The target is a CoA-binding domain-containing protein from Actinomycetota, possibly a single domain of it: MSIFVDADTRVVYQGLTGSQGRYYGLLNRDYGTQVVAGTNPRKAGTDVDGIPVYASVTEAVAETGATASCIFIPAPGVRDAVLEAAEGGVEFIVAITEGVPAHDEAEFYNPL

The starting binder is a nanobody: EVQLVESGGRLVRTGGSLRLSCAASGRTSDINLIGWFRQAPGKEREVVAAIEIADGDTWHADFVKGRFTISRDNAKNTVYLQMNSLKPEDTAVYYCAADLRLGPGLYRFYWGQGTQVTVSS

In silico complex, binder last:
């Protein structure tokens, strides 16, 4: 099975402003992943070390062209995050309810 | 790898009722969630309701609570949207979408072609 996500894929992080989301979002950006946006309805207009935060995935996609979402939101909120990602038009979702090492995310971005 | 076919959209009067169907085929055992979405002309797409396939748990947007109900058949291959107390504002193309598991933690959305619902005043 081919995964059509590559190093040029623009990713929005749902949960970027949380402690784990911030840690892995910045780590993956520094690793070379195109983390182009975060979302948080309460913190829209802020940024995480240069990564802009939007109110919603719809807004993030409109501003950045993201095609994938990485969900780093605790389990009670995961369904809402999945539905928001679909509403915003992203094609792929990586759902992470706990820390994922950067090399596991590299599989997400390296088509076989 | 999943195909979704919506049906049941038509013209109805304000206050009327309508039931939409979403028939799924293909890798249906890998479906995590099926949702109904809608898009009216000139508006952004919005989620209406969803059902998690494993446990049958449902979610409804606040703007449809008390009026719309998502459900599924026992075979889990058809999902319905029962739409009651319809308003002109509900006029839209209604889409079903499925969240298909490709691997651990990795999902892809598949979409139907849509069915038109028109609510006349």
């Amino acid at each position: 099975m081919s995964i059509f996500v590559d190093a040029d894929t623009r990713v929005v992080y749902q949960g970027l402003t949380g402690s784990q989301g911030r840690y892995y979002g910045l780590l993956n950006r520094d690793y070379g992943t195109q983390v182009v946006a975060g979302t948080n309805p309460r913190k829209a207009g802020t940024d995480v070390d240069g990564i802009p935060v939007y109110a919603s995935v719809t807004e993030a996609v409109a501003e950045t062209g993201a095609t994938a979402s990485c969900i780093f939101i605790p389990a009670p909120g995961v369904r809402d995050a999945v539905l928001e990602a679909a509403e915003g038009g992203v094609e792929f979702i990586v759902a992470i309810t706990e820390g994922v090492p950067a090399h596991d995310e590299a599989e997400f971005y390296n088509p076989l | 790898e999943v195909q979704l076919v919506e049906s049941g959209g038509r013209l109805v009067r304000t206050g009327g009722s309508l039931r939409l169907s979403c028939a799924a085929s293909g890798r249906t055992s890998d479906i995590n969630l099926i949702g109904w979405f809608r898009q009216a002309p000139g508006k952004e797409r919005e989620v209406v309701a969803a059902i998690e396939i494993a446990d049958g748990d449902t979610w409804h947007a606040d703007f449809v609570k008390g009026r719309f109900t998502i459900s599924r058949d026992n075979a889990k291959n058809t999902v319905y949207l029962q739409m009651n107390s319809l308003k002109p504002e509900d006029t839209a193309v209604y889409y079903c979408a499925a969240d298909l598991r490709l691997g651990p933690g990795l999902y892809r959305f598949y979409w139907g072609q849509g069915t038109q619902v028109t609510v006349s005043s």

The site has two parts. A target helix spanning Arg79 to Glu87 meets the nanobody's framework and binding loops, while the third loop, CDR3, pairs backbone to backbone with the target's stretch from Glu91 to Ala95. Every structure and outcome here is computed, and none is measured. Numbering is sequential along each chain, not by an antibody scheme. Each mutant is built on and compared with the reference, the best design so far.

What happens with serine in place of Asp55, which has no lasting target contact, and asparagine in place of Gly105, whose backbone hydrogen-bonds to target Ala95?

Prediction: A gain, and this mutant becomes the reference. Asn105 keeps the bond and also rests against Ala95, while Ser55 stays out of contact. The added packing may help, but neither edit is tested alone.

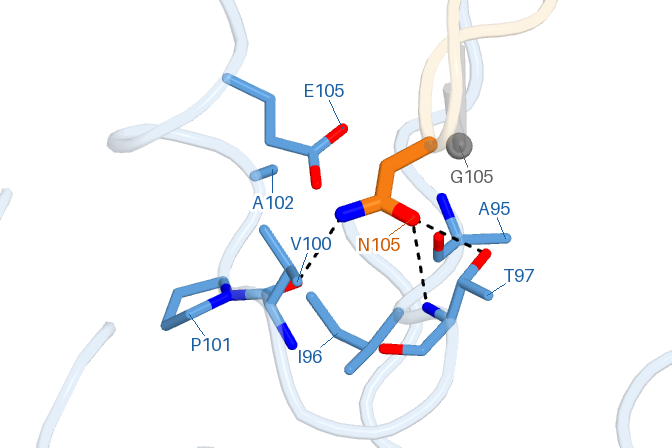
Asparagine in place of Gly105 near target Ala95, with the old side chain gray, the new orange and target residues blue. Dashes in these pictures mark polar contacts in a single prediction; a bond that most other predictions lack is treated as absent in the text.

Binder Arg108 lies against target Glu91 and Phe92, forming a salt bridge with the former. How does tyrosine fare in its place?

Prediction: The loss is large. No reliable pose emerges, so new contacts cannot be read. Tyrosine lacks the positive charge that pairs with Glu91, a plausible cause.

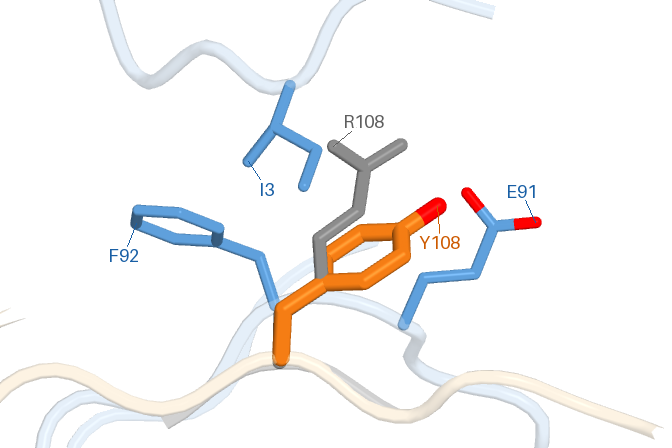
Tyrosine in place of Arg108, beside target Glu91 and Phe92.

What about glutamate in place of Tyr107, which touches target Ala95 and shares a backbone hydrogen bond with target Ile93?

Prediction: A large loss, with the binder's placement uncertain. A charged group probably suits this nonpolar patch less well than an aromatic ring does.

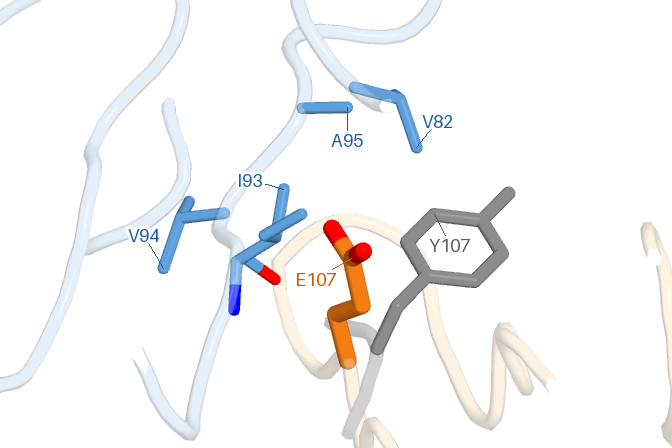
Glutamate in place of Tyr107, overlaid on the reference pose near target Ile93 and Ala95.

And valine in place of Tyr107, facing the same target residues?

Prediction: This too is a large loss. Val107 keeps the backbone bond and touches Ile93, but the pose moves: binder Leu106 meets target Phe108, and binder Val47 stops packing against target Glu87. Being nonpolar seems insufficient here without the ring's size or shape.

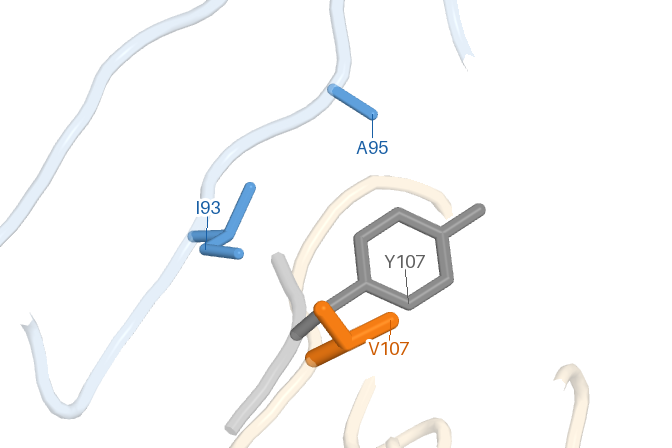
Valine in place of Tyr107, with target Ile93 and Ala95.

What follows from tyrosine in place of Leu106, which touches target Ile3, together with proline in place of Arg108, the partner of target Glu91 and Phe92?

Prediction: A large loss, leaving no trustworthy pose. Proline removes the charge and may distort the paired backbone, though the bulkier Tyr106 could also contribute.

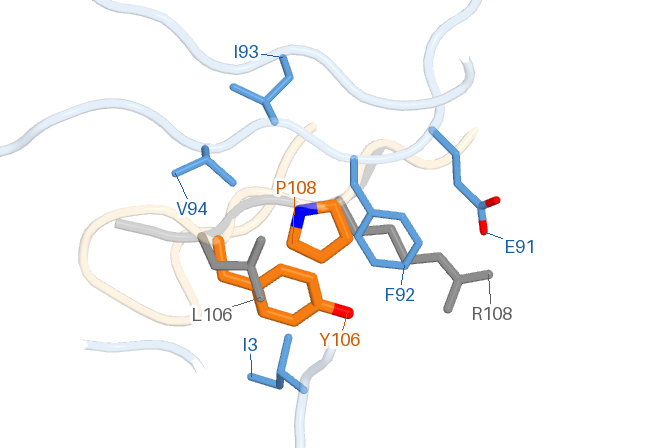
Tyrosine in place of Leu106 and proline in place of Arg108, overlaid on the reference pose near target Ile3, Glu91 and Phe92.

In CDR2, Glu52 leans on target Arg79 and forms a salt bridge with it. What does aspartate do in its place?

Prediction: Essentially no change, so the reference stays. The shorter Asp52 holds no persistent contact, suggesting that this salt bridge contributes little.

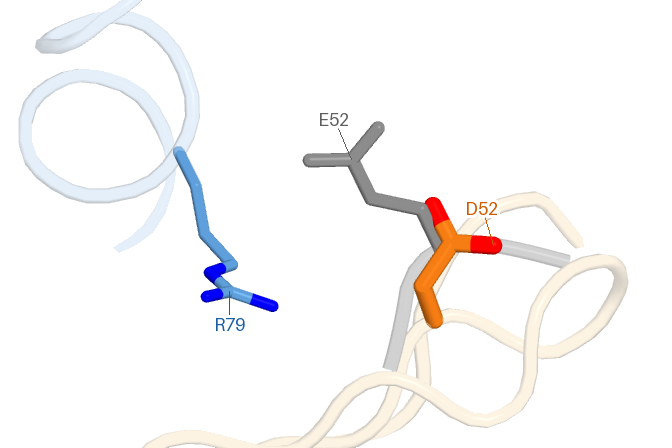
Aspartate in place of Glu52, near target Arg79.

Leu33 in CDR1 sits against Arg79 and Leu83 of the target helix. What comes of tyrosine in its place?

Prediction: A gain, and Tyr33 joins the reference. It touches Arg79 but not Leu83. Binder Glu52 loses its hold on Arg79, while binder Phe109 adds contacts with target Ala85 and Val90. The benefit may come from how the whole binder settles.

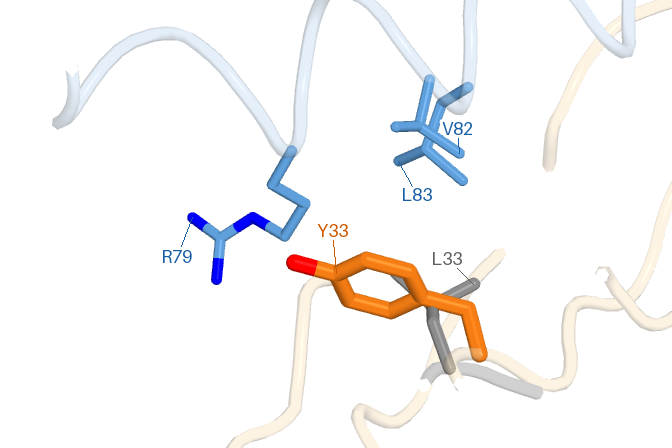
Tyrosine in place of Leu33, with target Arg79, Val82 and Leu83.

Binder Phe109 now nestles among target Val82, Ala85, Ala86, Val90 and Ile93, its backbone bonded to target Glu91. How does leucine do in its place?

Prediction: The mutant suffers a large loss and has no dependable pose. Leucine is hydrophobic too, but probably cannot fill the space between helix and strand as the ring does.

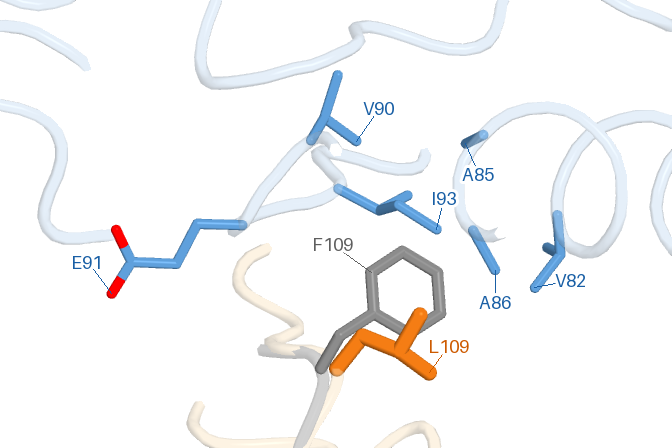
Leucine in place of Phe109, overlaid on the reference pose among target Val82, Ala86 and Ile93.

In that same pocket, what about isoleucine in place of Phe109?

Prediction: Again a large loss. The binder shifts, and Ile109 bonds to the backbone of target Ala106 instead. Packing disappears between binder Val47 and target Glu87, and between binder Leu106 and target Phe92. The ring appears to anchor the pose.

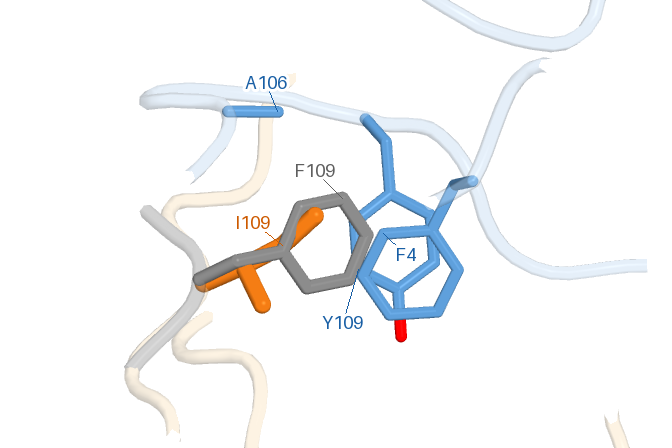
Isoleucine in place of Phe109 near target Phe4, Ala106 and Tyr109, with the old binder overlaid on the new pose.

What is the effect of leucine in place of Arg101, a CDR3 residue with no regular target partner?

Prediction: Neither gain nor loss, and the edit is dropped. Leu101 finds no partner either. Its neighbour Leu102 picks up target Phe4 and Phe92, without evident benefit.

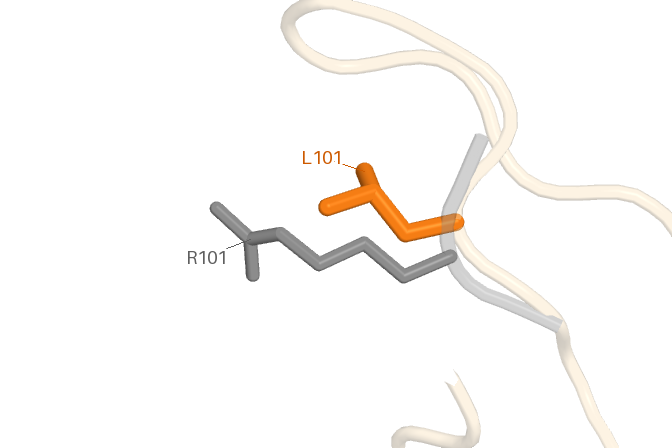
Leucine in place of Arg101, with no target residue near enough to draw.

What if tryptophan stands in place of Asn105, which bonds to and touches target Ala95, and aspartate in place of Phe109, in the pocket by target Val82 and Ile93?

Prediction: A large loss results, with no credible pose. Putting a charge in the hydrophobic pocket is a likely cause, consistent with the other Phe109 replacements, but tryptophan's share is unknown.

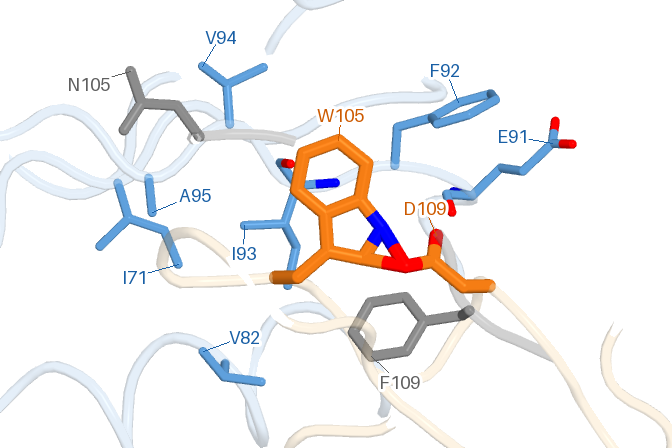
Tryptophan in place of Asn105 and aspartate in place of Phe109, overlaid on the reference pose near target Val82, Ile93 and Ala95.

Neither Ile34 in CDR1 nor Gly103 in CDR3 consistently meets the target. How do valine and alanine, respectively, fare in their places?

Prediction: The mutant is level with the reference and is not kept. Neither new residue engages the target, which may explain the indifference.

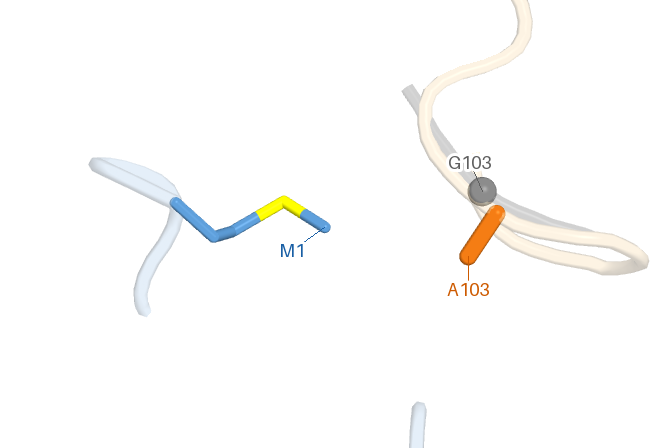
Alanine in place of Gly103, near target Met1.

Asp99 in CDR3 only grazes target Val82. What happens with tryptophan in its place?

Prediction: The loss is large and the pose unresolved. Tryptophan may be too bulky for the space beside the helix.

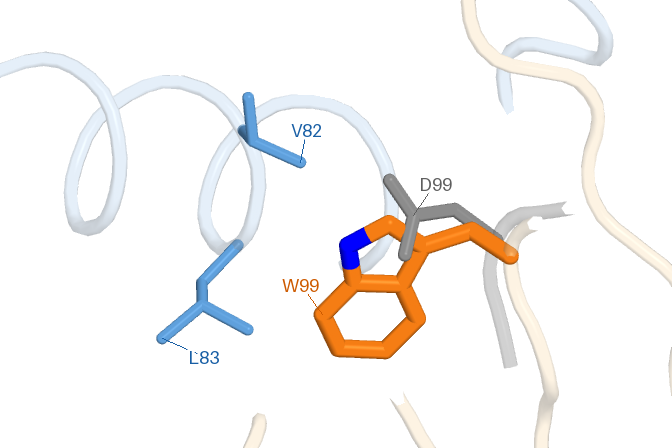
Tryptophan in place of Asp99, beside target Val82 and Leu83.

What about aspartate in place of Asn105, which packs against target Ala95 and bonds to its backbone?

Prediction: Little changes, and Asn105 stays. Asp105 preserves both contacts, and binder Leu102 gains one with target Phe92. The similar shape seems to matter more than the charge.

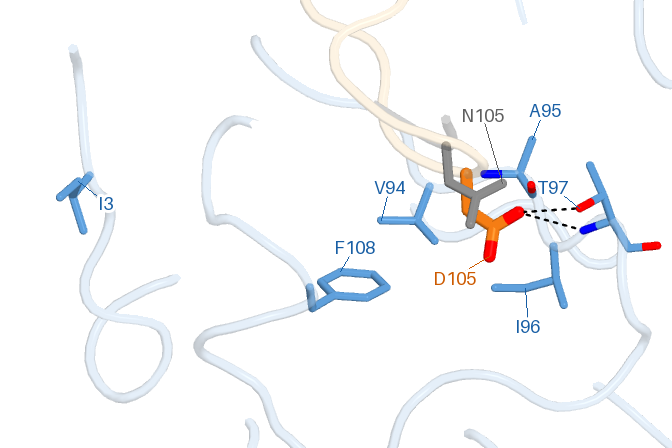
Aspartate in place of Asn105, near target Val94, Ala95 and Ile96.

How does a mutant fare with serine in place of Gly103, which lacks a stable contact, and aspartate in place of Tyr107, backbone-bonded to target Ile93?

Prediction: It shows a large loss and cannot be placed with confidence. The edits are not separated, but the other replacements of Tyr107 cast suspicion on the missing ring.

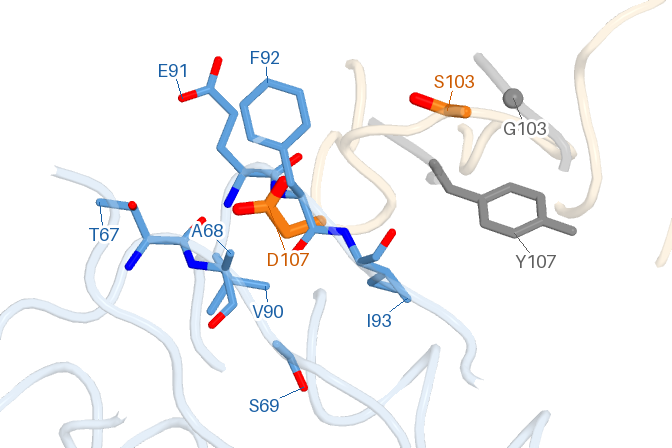
Serine in place of Gly103 and aspartate in place of Tyr107, overlaid on the reference pose near target Glu91, Phe92 and Ile93.

What does leucine do in place of Asp99, which just brushes target Val82?

Prediction: A gain, and the edit is kept. Leu99 packs against target Val82 and Ile93, although binder Asn105 loses its backbone bond to target Ala95. A medium-sized hydrophobic side chain probably matches this spot better than charged aspartate or bulky tryptophan.

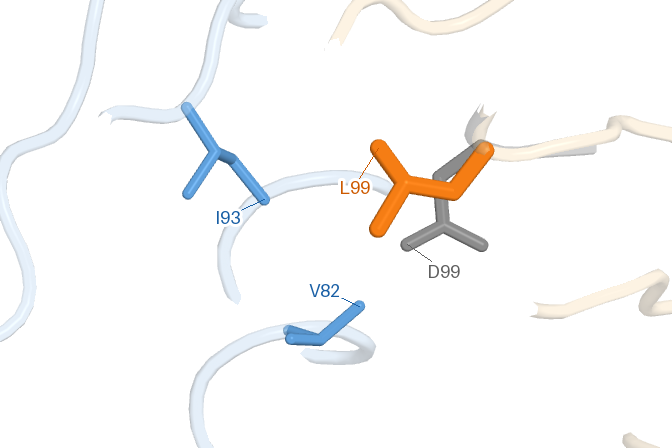
Leucine in place of Asp99, with target Val82 and Ile93.

The best design carries Tyr33, Ser55, Leu99 and Asn105, a large predicted gain over the start, with a confidently modelled interface: EVQLVESGGRLVRTGGSLRLSCAASGRTSDINYIGWFRQAPGKEREVVAAIEIASGDTWHADFVKGRFTISRDNAKNTVYLQMNSLKPEDTAVYYCAALLRLGPNLYRFYWGQGTQVTVSS

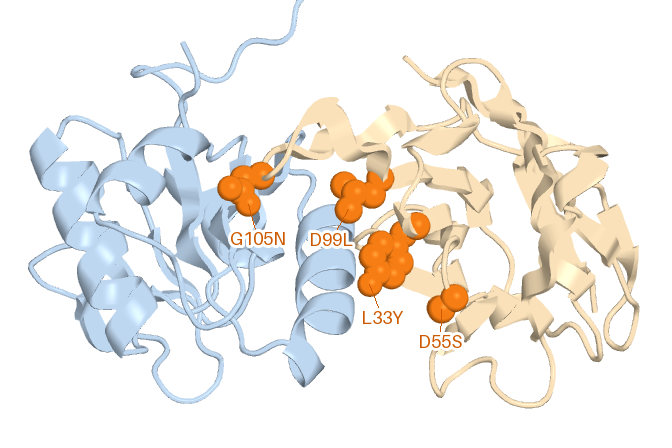
The final complex, with the target pale blue, the binder pale orange and side chains changed from the start as orange spheres.

Against this target, the predictions favor a CDR3 that pairs with the backbone of target Glu91 and Ile93 while filling the hydrophobic space between strand and helix. On the binder, that means phenylalanine at 109, tyrosine at 107, a medium-sized nonpolar residue such as leucine at 99, and arginine at 108 to meet target Glu91. Tyrosine is preferred to leucine at 33, covering the helix alongside binder Phe37, Val47, Ala50, Trp59 and Trp111, which remain untested.

The modelled interface tolerates the conservative edits at binder positions 34, 52, 103 and 105, as well as leucine at 101. What the predictions disfavor is trading the rings at 107 or 109 for aliphatic or acidic side chains, giving up the arginine at 108, or crowding position 99 with tryptophan.